The target is the MazG nucleotide pyrophosphohydrolase domain protein from the Aneurinibacillus group.

Target sequence: MEIVLPRLNRLVPSLESTFHKLVEEQGELSEAILGWIDEQGTPRAREALENVAGELLDVAQTCISMTFVLEDLAPDVRLEEMIDDHLAKLLRKGYLHSVAGDIYITVNKDGFRELSLPRLVIPGVTMDSTVLNISVAIGRFAQWIGKFRGASGEVRRYTDEQILKGCGLNLLHIAQCCFTMLYILEETFLMDIDVLMRMHIDKLKRRGYVG

Starting minibinder sequence: SNEALRNYLKQRIKALKKKLRNSGGMSPKERKRIAKRAKKLMAMYKKYFGEDVDDGDDLDVDEFLKD

Structure prediction before any mutation:
């Protein structure tokens, strides 16, 4: 199963609202992980693990929704180019071995733009390392947002396009952490990603964000 | 790995050059944006591999960056 997340209709996030939501959702993800740790060996362990997966999807969705909006904010900001830069980084780090023929931005049968990210080959990824890496990337996202104003008493050093691209690359990194952990849950804990994705999409439909 | 990165950059640069060769229906602004992207990837290739990319396409990308 491949994870694919849609652009949300009728939702126009800002960088600031995205940052606020990511801080809230990181807290919810962390709480779900602590809950799963506490419930191991109990009848509620499976439900706790499914809650972790749901929070990972929510964090990824928040990031991906904003990446689609970034193109609207400046003419030289292109999601395809940010994805190229993200993939080049993964290839350079050895986390990804091939990209030939893969398509990450699509339009589904209902007309919604969708984004996918690759399965990676990274040893030693855990729930703990995932949360810490997400936390680092949220911090870097906030640092890029702050560059719109420049440092107190200093000249602004970046164009709008450079700042938006820095924001976008960190959003893609957060989403990639979420995708990677979800695929590990599928492989290691036999999580049914198809069911989780259907539940997530049904939630988006009930909220009027898709189909 | 470095070889996977090399192949990816070659493929992307070649695709951008092909898009430029077929760009007669594009605005000058869009052609220039594609050319800037191709130049950036060619520079990245040179940075990581110490040589100019040899993708088999001799298109002069700089011709699309004039003006």
């Amino acid at each position: 199963m491949e994870i694919v997340l849609p652009r949300l209709n009728r939702l126009v996030p800002s960088l600031e609202s995205t940052f606020h939501k990511l801080v809230e959702e990181q807290g919810e993800l962390s709480e779900a992980i602590l809950g799963w740790i506490d419930e191991q060996g109990t009848p509620r362990a499976r439900e706790a693990l499914e809650n972790v997966a749901g929070e990972l999807l929510d964090v990824a969705q928040t990031c991906i929704s904003m990446t689609f909006v970034l193109e609207d904010l400046a003419p030289d900001v292109r999601l395809e180019e940010m994805i190229d830069d993200h993939l080049a980084k993964l290839l350079r780090k050895g986390y990804l071995h091939s990209v030939a023929g893969d398509i990450y931005i699509t339009v589904n049968k209902d007309g919604f733009r969708e984004l996918s990210l690759p399965r990676l080959v990274i040893p030693g990824v855990t729930m703990d390392s995932t949360v810490l890496n997400i936390s680092v990337a949220i911090g870097r996202f906030a640092q890029w947002i702050g560059k719109f104003r420049g440092a107190s008493g200093e000249v602004r050093r970046y164009t709008d396009e450079q700042i938006l691209k820095g924001c976008g690359l960190n959003l893609l990194h957060i989403a990639q952490c979420c995708f990677t952990m979800l695929y590990i849950l599928e492989e290691t804990f036999l999580m049914d990603i198809d069911v989780l994705m259907r539940m997530h999409i049904d939630k988006l439909k009930r909220r009027g964000y898709v189909g | 790995s470095n070889e996977a990165l090399r192949n990816y950059l070659k493929q992307r640069i070649k695709a951008l050059k092909k898009k430029l060769r077929n760009s007669g229906g594009m605005s000058p602004k869009e052609r220039k944006r594609i050319a800037k992207r191709a130049k950036k990837l060619m520079a990245m290739y040179k940075k990581y591999f110490g040589e100019d990319v040899d993708d088999g396409d001799d298109l002069d990308v700089d011709e699309f960056l004039k003006d």

All complexes described here are computer models, and the binding outcomes drawn from them are predictions rather than measurements.

What the first design, Leu5Met with Gln11Glu, does to predicted binding is reduce it sharply relative to the starting binder, our baseline. The binder's Leu5, in helix 1, rests against target Ala88, Leu91 and Arg92, while its Gln11 only grazes target Ala100. The variant cannot be placed reliably on the target. Disturbed leucine packing is a plausible cause, but the replacements are not tested separately.

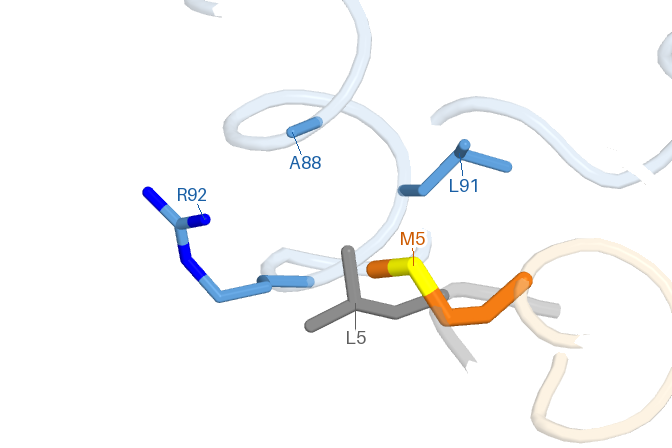
Leu5Met, with the old side chain in gray, the new one in orange, and target Ala88, Leu91 and Arg92 in blue. Only one of the repeated predictions is pictured each time, with dashes for its possible hydrogen bonds; the text counts only contacts that most of the models share.

Next comes Glu30Asp with Tyr48Ile. Predicted verdict: an impaired binder. In the baseline, binder Glu30 forms a salt bridge with target Arg78, and binder Tyr48 lies against target Arg92 and hydrogen-bonds to it. Aspartate has a shorter reach, and isoleucine offers arginine no polar partner. Either could matter, but the model gives no dependable pose to examine.

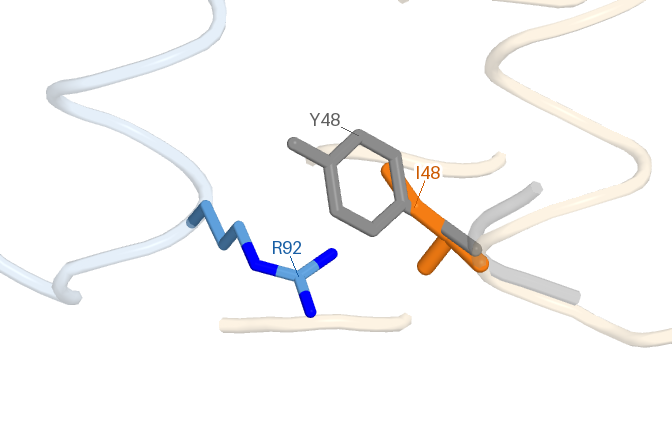
Tyr48Ile beside target Arg92.

With Leu5Ala in place, predicted binding falls. Alanine's methyl group is much smaller than the leucine that meets target Ala88, Leu91 and Arg92, and the binder's position becomes uncertain. This lone replacement suggests that the patch needs nonpolar bulk. The starting binder remains the baseline.

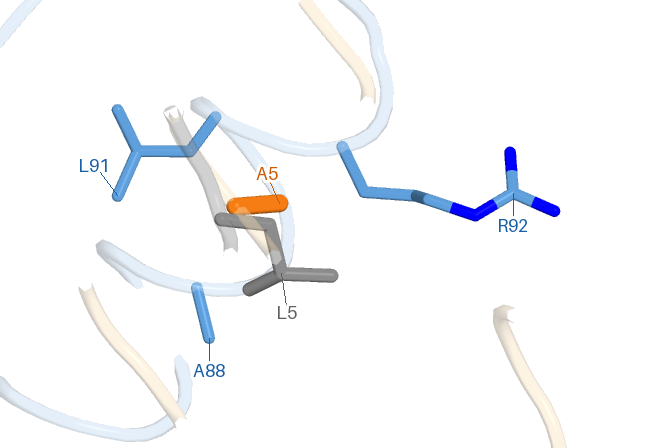
Leu5Ala with target Ala88, Leu91 and Arg92.

What Arg37His with Leu41Phe does to predicted binding is improve it greatly. In binder helix 2, Arg37 forms salt bridges with target Asp84 and Asp85, and both touches target Glu81 and hydrogen-bonds to its backbone. His37 instead fits against Glu81 and Asp84, hydrogen-bonding to the latter. Binder Phe41 also leans on Asp84, where Leu41 has no lasting contact.

Elsewhere, binder Tyr8 and Met44 gain packing against target Ala88, and binder Arg33 against target Asp76, while binder Ser1 loses its backbone hydrogen bond to target Leu91. Broader packing seems to outweigh the lost salt bridges, though neither replacement can take sole credit. Both enter the new baseline.

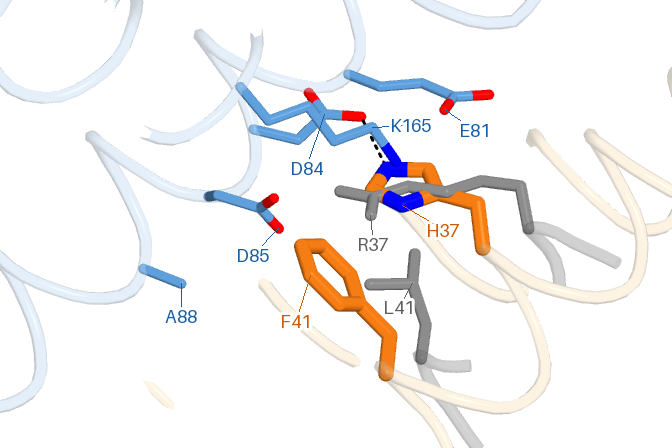
Arg37His and Leu41Phe with target Glu81, Asp84, Asp85, Ala88 and Lys165.

For Tyr8Phe with Arg12Tyr, the computed verdict is a severely impaired binder. Binder Tyr8 hydrogen-bonds to target Asp84 and nestles among target Leu87, Ala88, Leu91 and Val99. Binder Arg12 forms salt bridges with target Glu80 and Asp84. The design removes both the hydroxyl at position 8 and the charge at position 12, and it yields no trustworthy pose to help separate their effects.

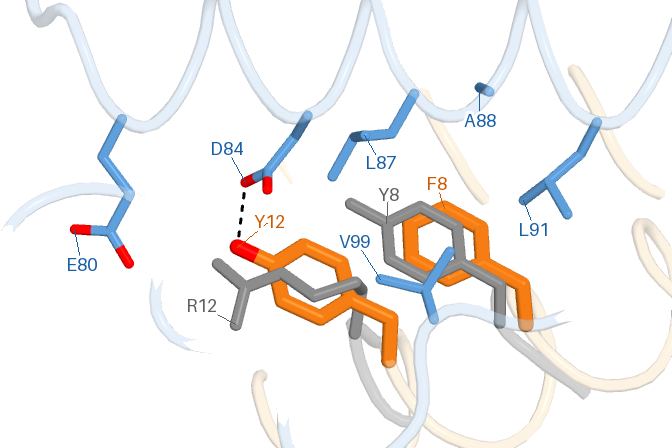
Tyr8Phe and Arg12Tyr with target Glu80, Asp84, Leu87, Ala88, Leu91 and Val99.

With Phe41Tyr in place, modeled binding falls. The ring still rests on target Asp84, and tyrosine adds hydrogen bonds to the backbone of target Asp84 and Asp85 and to the Asp85 side chain. However, binder Met44 loses touch with target Ala88. Burying a hydroxyl means stripping it of water, and that cost, with the lost packing, may exceed what the new bonds repay.

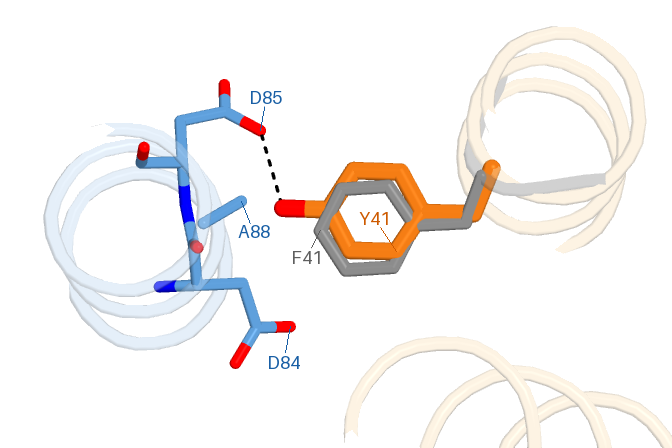
Phe41Tyr beside target Asp84, Asp85 and Ala88.

What Tyr8Phe alone does to predicted binding is essentially nothing. Phenylalanine gives up the hydrogen bond to target Asp84 but lies against that residue and keeps the ring's nonpolar neighbors. Binder Phe41 gains contact with target Ala88, and binder Tyr48 loses its hydrogen bond to target Arg92. The hydroxyl at position 8 looks dispensable, which points to Arg12Tyr as the likely problem in the earlier pair. The baseline keeps Tyr8.

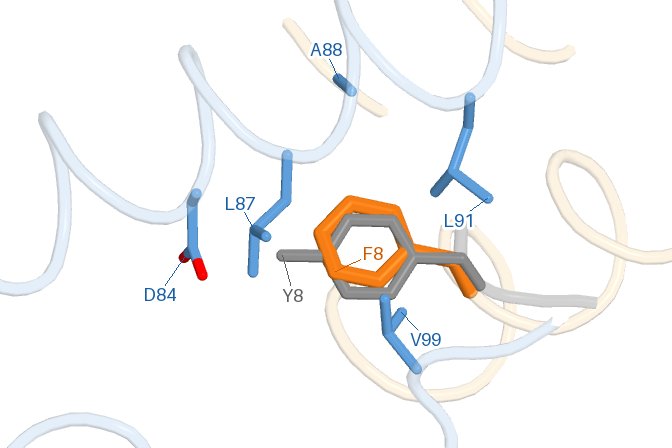
Tyr8Phe among target Asp84, Leu87, Ala88, Leu91 and Val99.

Consider Lys29Tyr with Ile34Asn, both in helix 2. Predicted verdict: a much weaker binder. Binder Lys29 only brushes target Pro75 and Asp76, whereas Tyr29 rests on the proline and hydrogen-bonds to the aspartate's backbone and side chain. Binder position 34 trades a glancing contact with target Glu81 for one with Arg78. Binder Lys40 gains a salt bridge to target Glu81, while binder Met44 again leaves target Ala88. These contacts do not readily explain so large a drop.

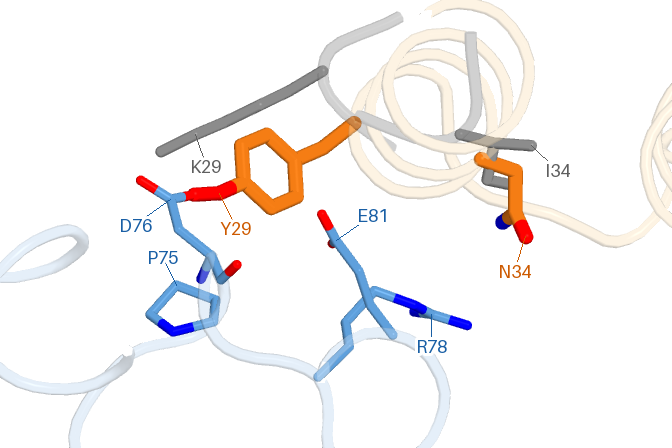
Lys29Tyr and Ile34Asn with target Pro75, Asp76, Arg78 and Glu81.

With Lys29Arg in place, predicted binding rises. Where lysine hardly engages, arginine lies against target Pro75 and forms salt bridges with target Asp76 and Glu161. The charge is unchanged, so the benefit probably comes from arginine's longer reach and broad guanidinium group, which can span neighboring acids. Arg29 joins the baseline.

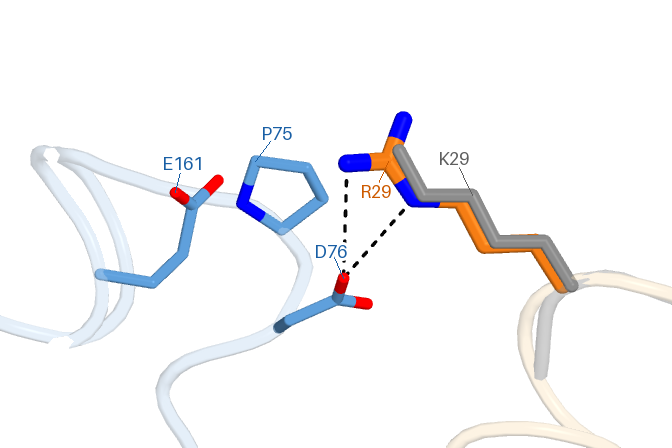
Lys29Arg beside target Pro75, Asp76 and Glu161.

What Asn2Leu with Phe41Arg does to expected binding is reduce it steeply. Binder Leu2 skims target Arg92, where Asn2 has no stable partner. Binder Arg41 exchanges ring packing on target Asp84 for a salt bridge with Asp85. Binder Ser1 regains its backbone bond to target Leu91, and binder Lys40 pairs with target Glu81 but approaches the like charge of target Lys165. Meanwhile, binder Leu5, Tyr8 and Arg33 lose packing against target Leu91, Ala88 and Asp76, respectively. The new polar contacts apparently cannot offset a looser fit.

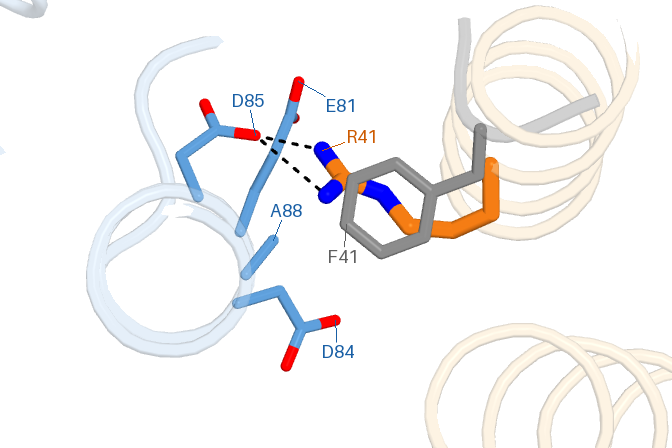
Phe41Arg with target Glu81, Asp84, Asp85 and Ala88.

For Arg29His with Phe41His, the predicted verdict is a greatly impaired binder. Binder His29 makes only a hydrogen bond to target Asp76, losing arginine's salt bridges and its packing on target Pro75. Binder His41 still touches target Asp84, but binder His37 no longer packs there. Histidine is short and mostly neutral, so position 29 is a reasonable suspect, although the more polar ring at 41 may contribute.

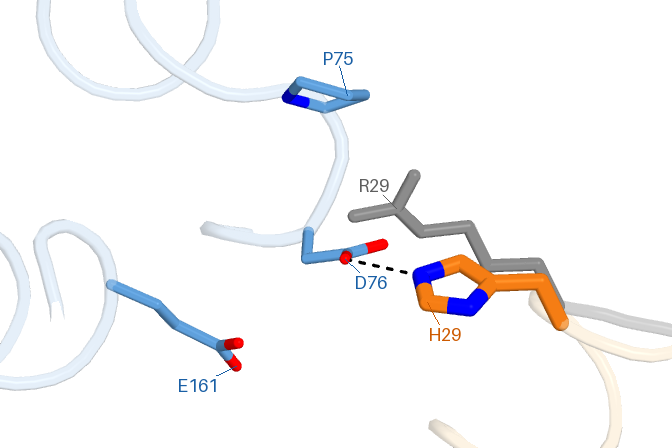
Arg29His beside target Pro75, Asp76 and Glu161.

With Tyr8Lys in place, computed binding falls sharply, and no reliable complex emerges. The baseline's ring sits among target Leu87, Ala88, Leu91 and Val99. A flexible, charged side chain probably covers this nonpolar surface poorly and is costly to bury.

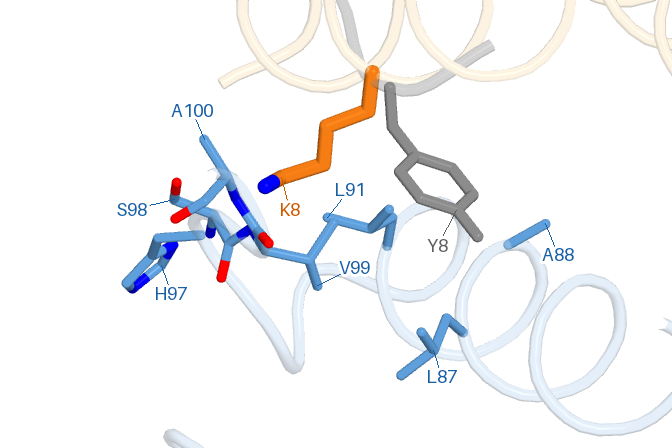
Tyr8Lys, overlaid on the baseline's pose, near target Leu87, Ala88, Leu91 and Val99.

What Tyr8Arg with His37Asn does to predicted binding is weaken it severely. Again the binder has no well-defined placement. A charge replaces the ring facing the target's nonpolar patch, and a smaller amide replaces the histidine that fits against target Glu81 and Asp84. The lysine result casts suspicion on position 8, but His37Asn may add to the loss.

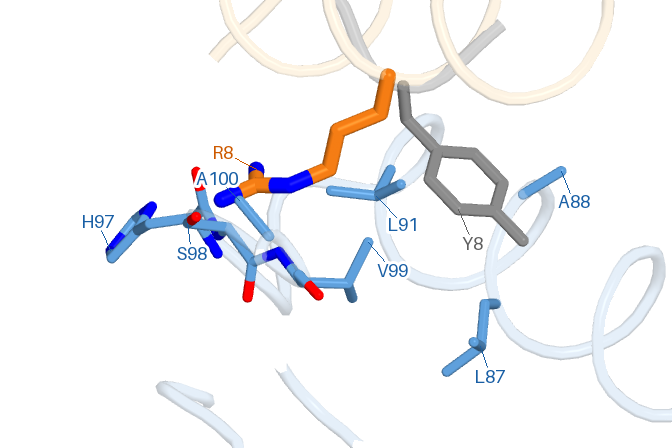
Tyr8Arg, overlaid on the baseline's pose, near target Leu87, Ala88, Leu91 and Val99.

Now take Tyr8Phe with Gln11Ser. Predicted verdict: an equivalent binder. Binder Phe8 again swaps the hydrogen bond to target Asp84 for packing and retains the nonpolar patch, while binder Phe41 reaches target Ala88. Binder Ser11 loses glutamine's faint contact with target Ala100, which appears to matter little. The baseline is unchanged.

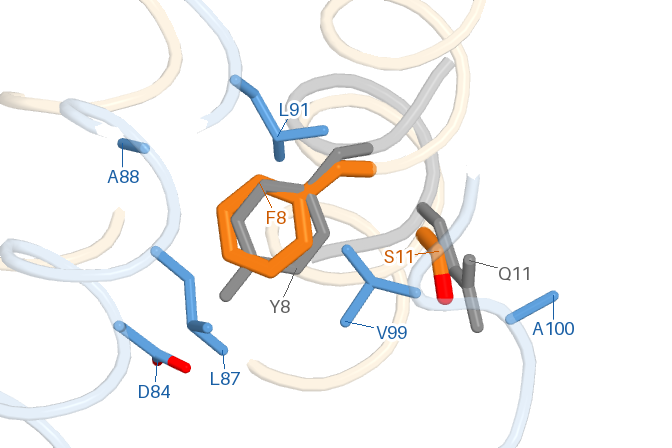
Tyr8Phe and Gln11Ser with target Asp84, Leu87, Ala88, Leu91, Val99 and Ala100.

With Tyr8Phe and Tyr48Asp in place, predicted binding rises. Binder Phe8 packs as in the preceding design. Binder Asp48 forms a salt bridge with target Arg92 in place of tyrosine's hydrogen bond and packing, and binder Met44 now lies against that arginine. Since Tyr8Phe makes little difference alone or with Gln11Ser, the new charge pair is the likelier source of the gain. Both replacements are kept.

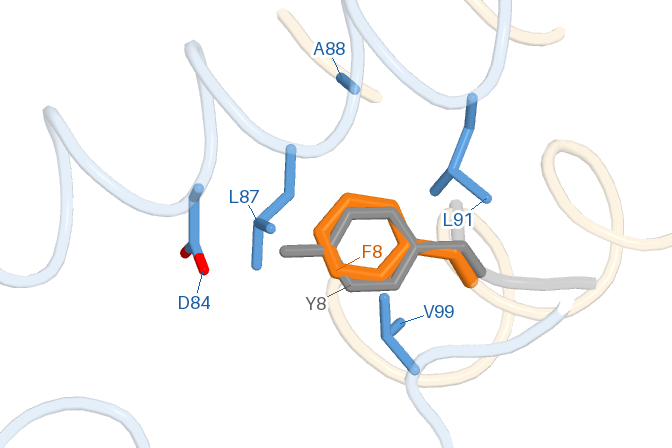
Tyr8Phe with target Asp84, Leu87, Ala88, Leu91 and Val99.

This design is the best overall and is predicted to bind far better than the start. It carries Tyr8Phe, Lys29Arg, Arg37His, Leu41Phe and Tyr48Asp.

Final sequence: SNEALRNFLKQRIKALKKKLRNSGGMSPRERKRIAKHAKKFMAMYKKDFGEDVDDGDDLDVDEFLKD

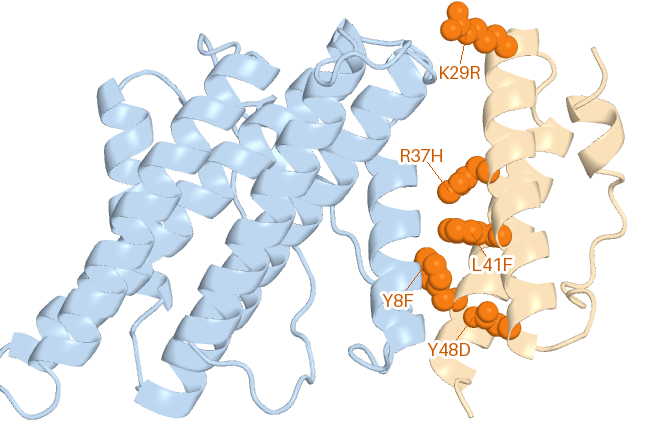
The whole final complex, with the target in pale blue, the binder in pale orange, and side chains that differ from the start as orange spheres.

For this target, the predictions favor a closely packed center flanked by complementary charges. Binder helix 1 does best with leucine at 5 and an aromatic ring at 8, together covering target Leu87, Ala88, Leu91 and Val99. In binder helix 2, histidine at 37, phenylalanine at 41 and methionine at 44 extend the packing along target Glu81, Asp84, Ala88 and Arg92.

Around that center, the models favor positive binder residues facing the target's acids: Arg12 toward Glu80 and Asp84, and Arg29 toward Asp76 and Glu161. Binder Lys19, Arg33 and Lys40 add salt bridges to target Glu80, Glu81 and Asp85, though no design tests them. Opposite target Arg92, an aspartate at binder position 48 appears preferable.

The predictions argue against shrinking binder position 5, placing a positive charge at 8 or adding polarity at 41, and probably against removing arginine from 12 or 29. They also caution against gaining hydrogen bonds or salt bridges at the expense of packing.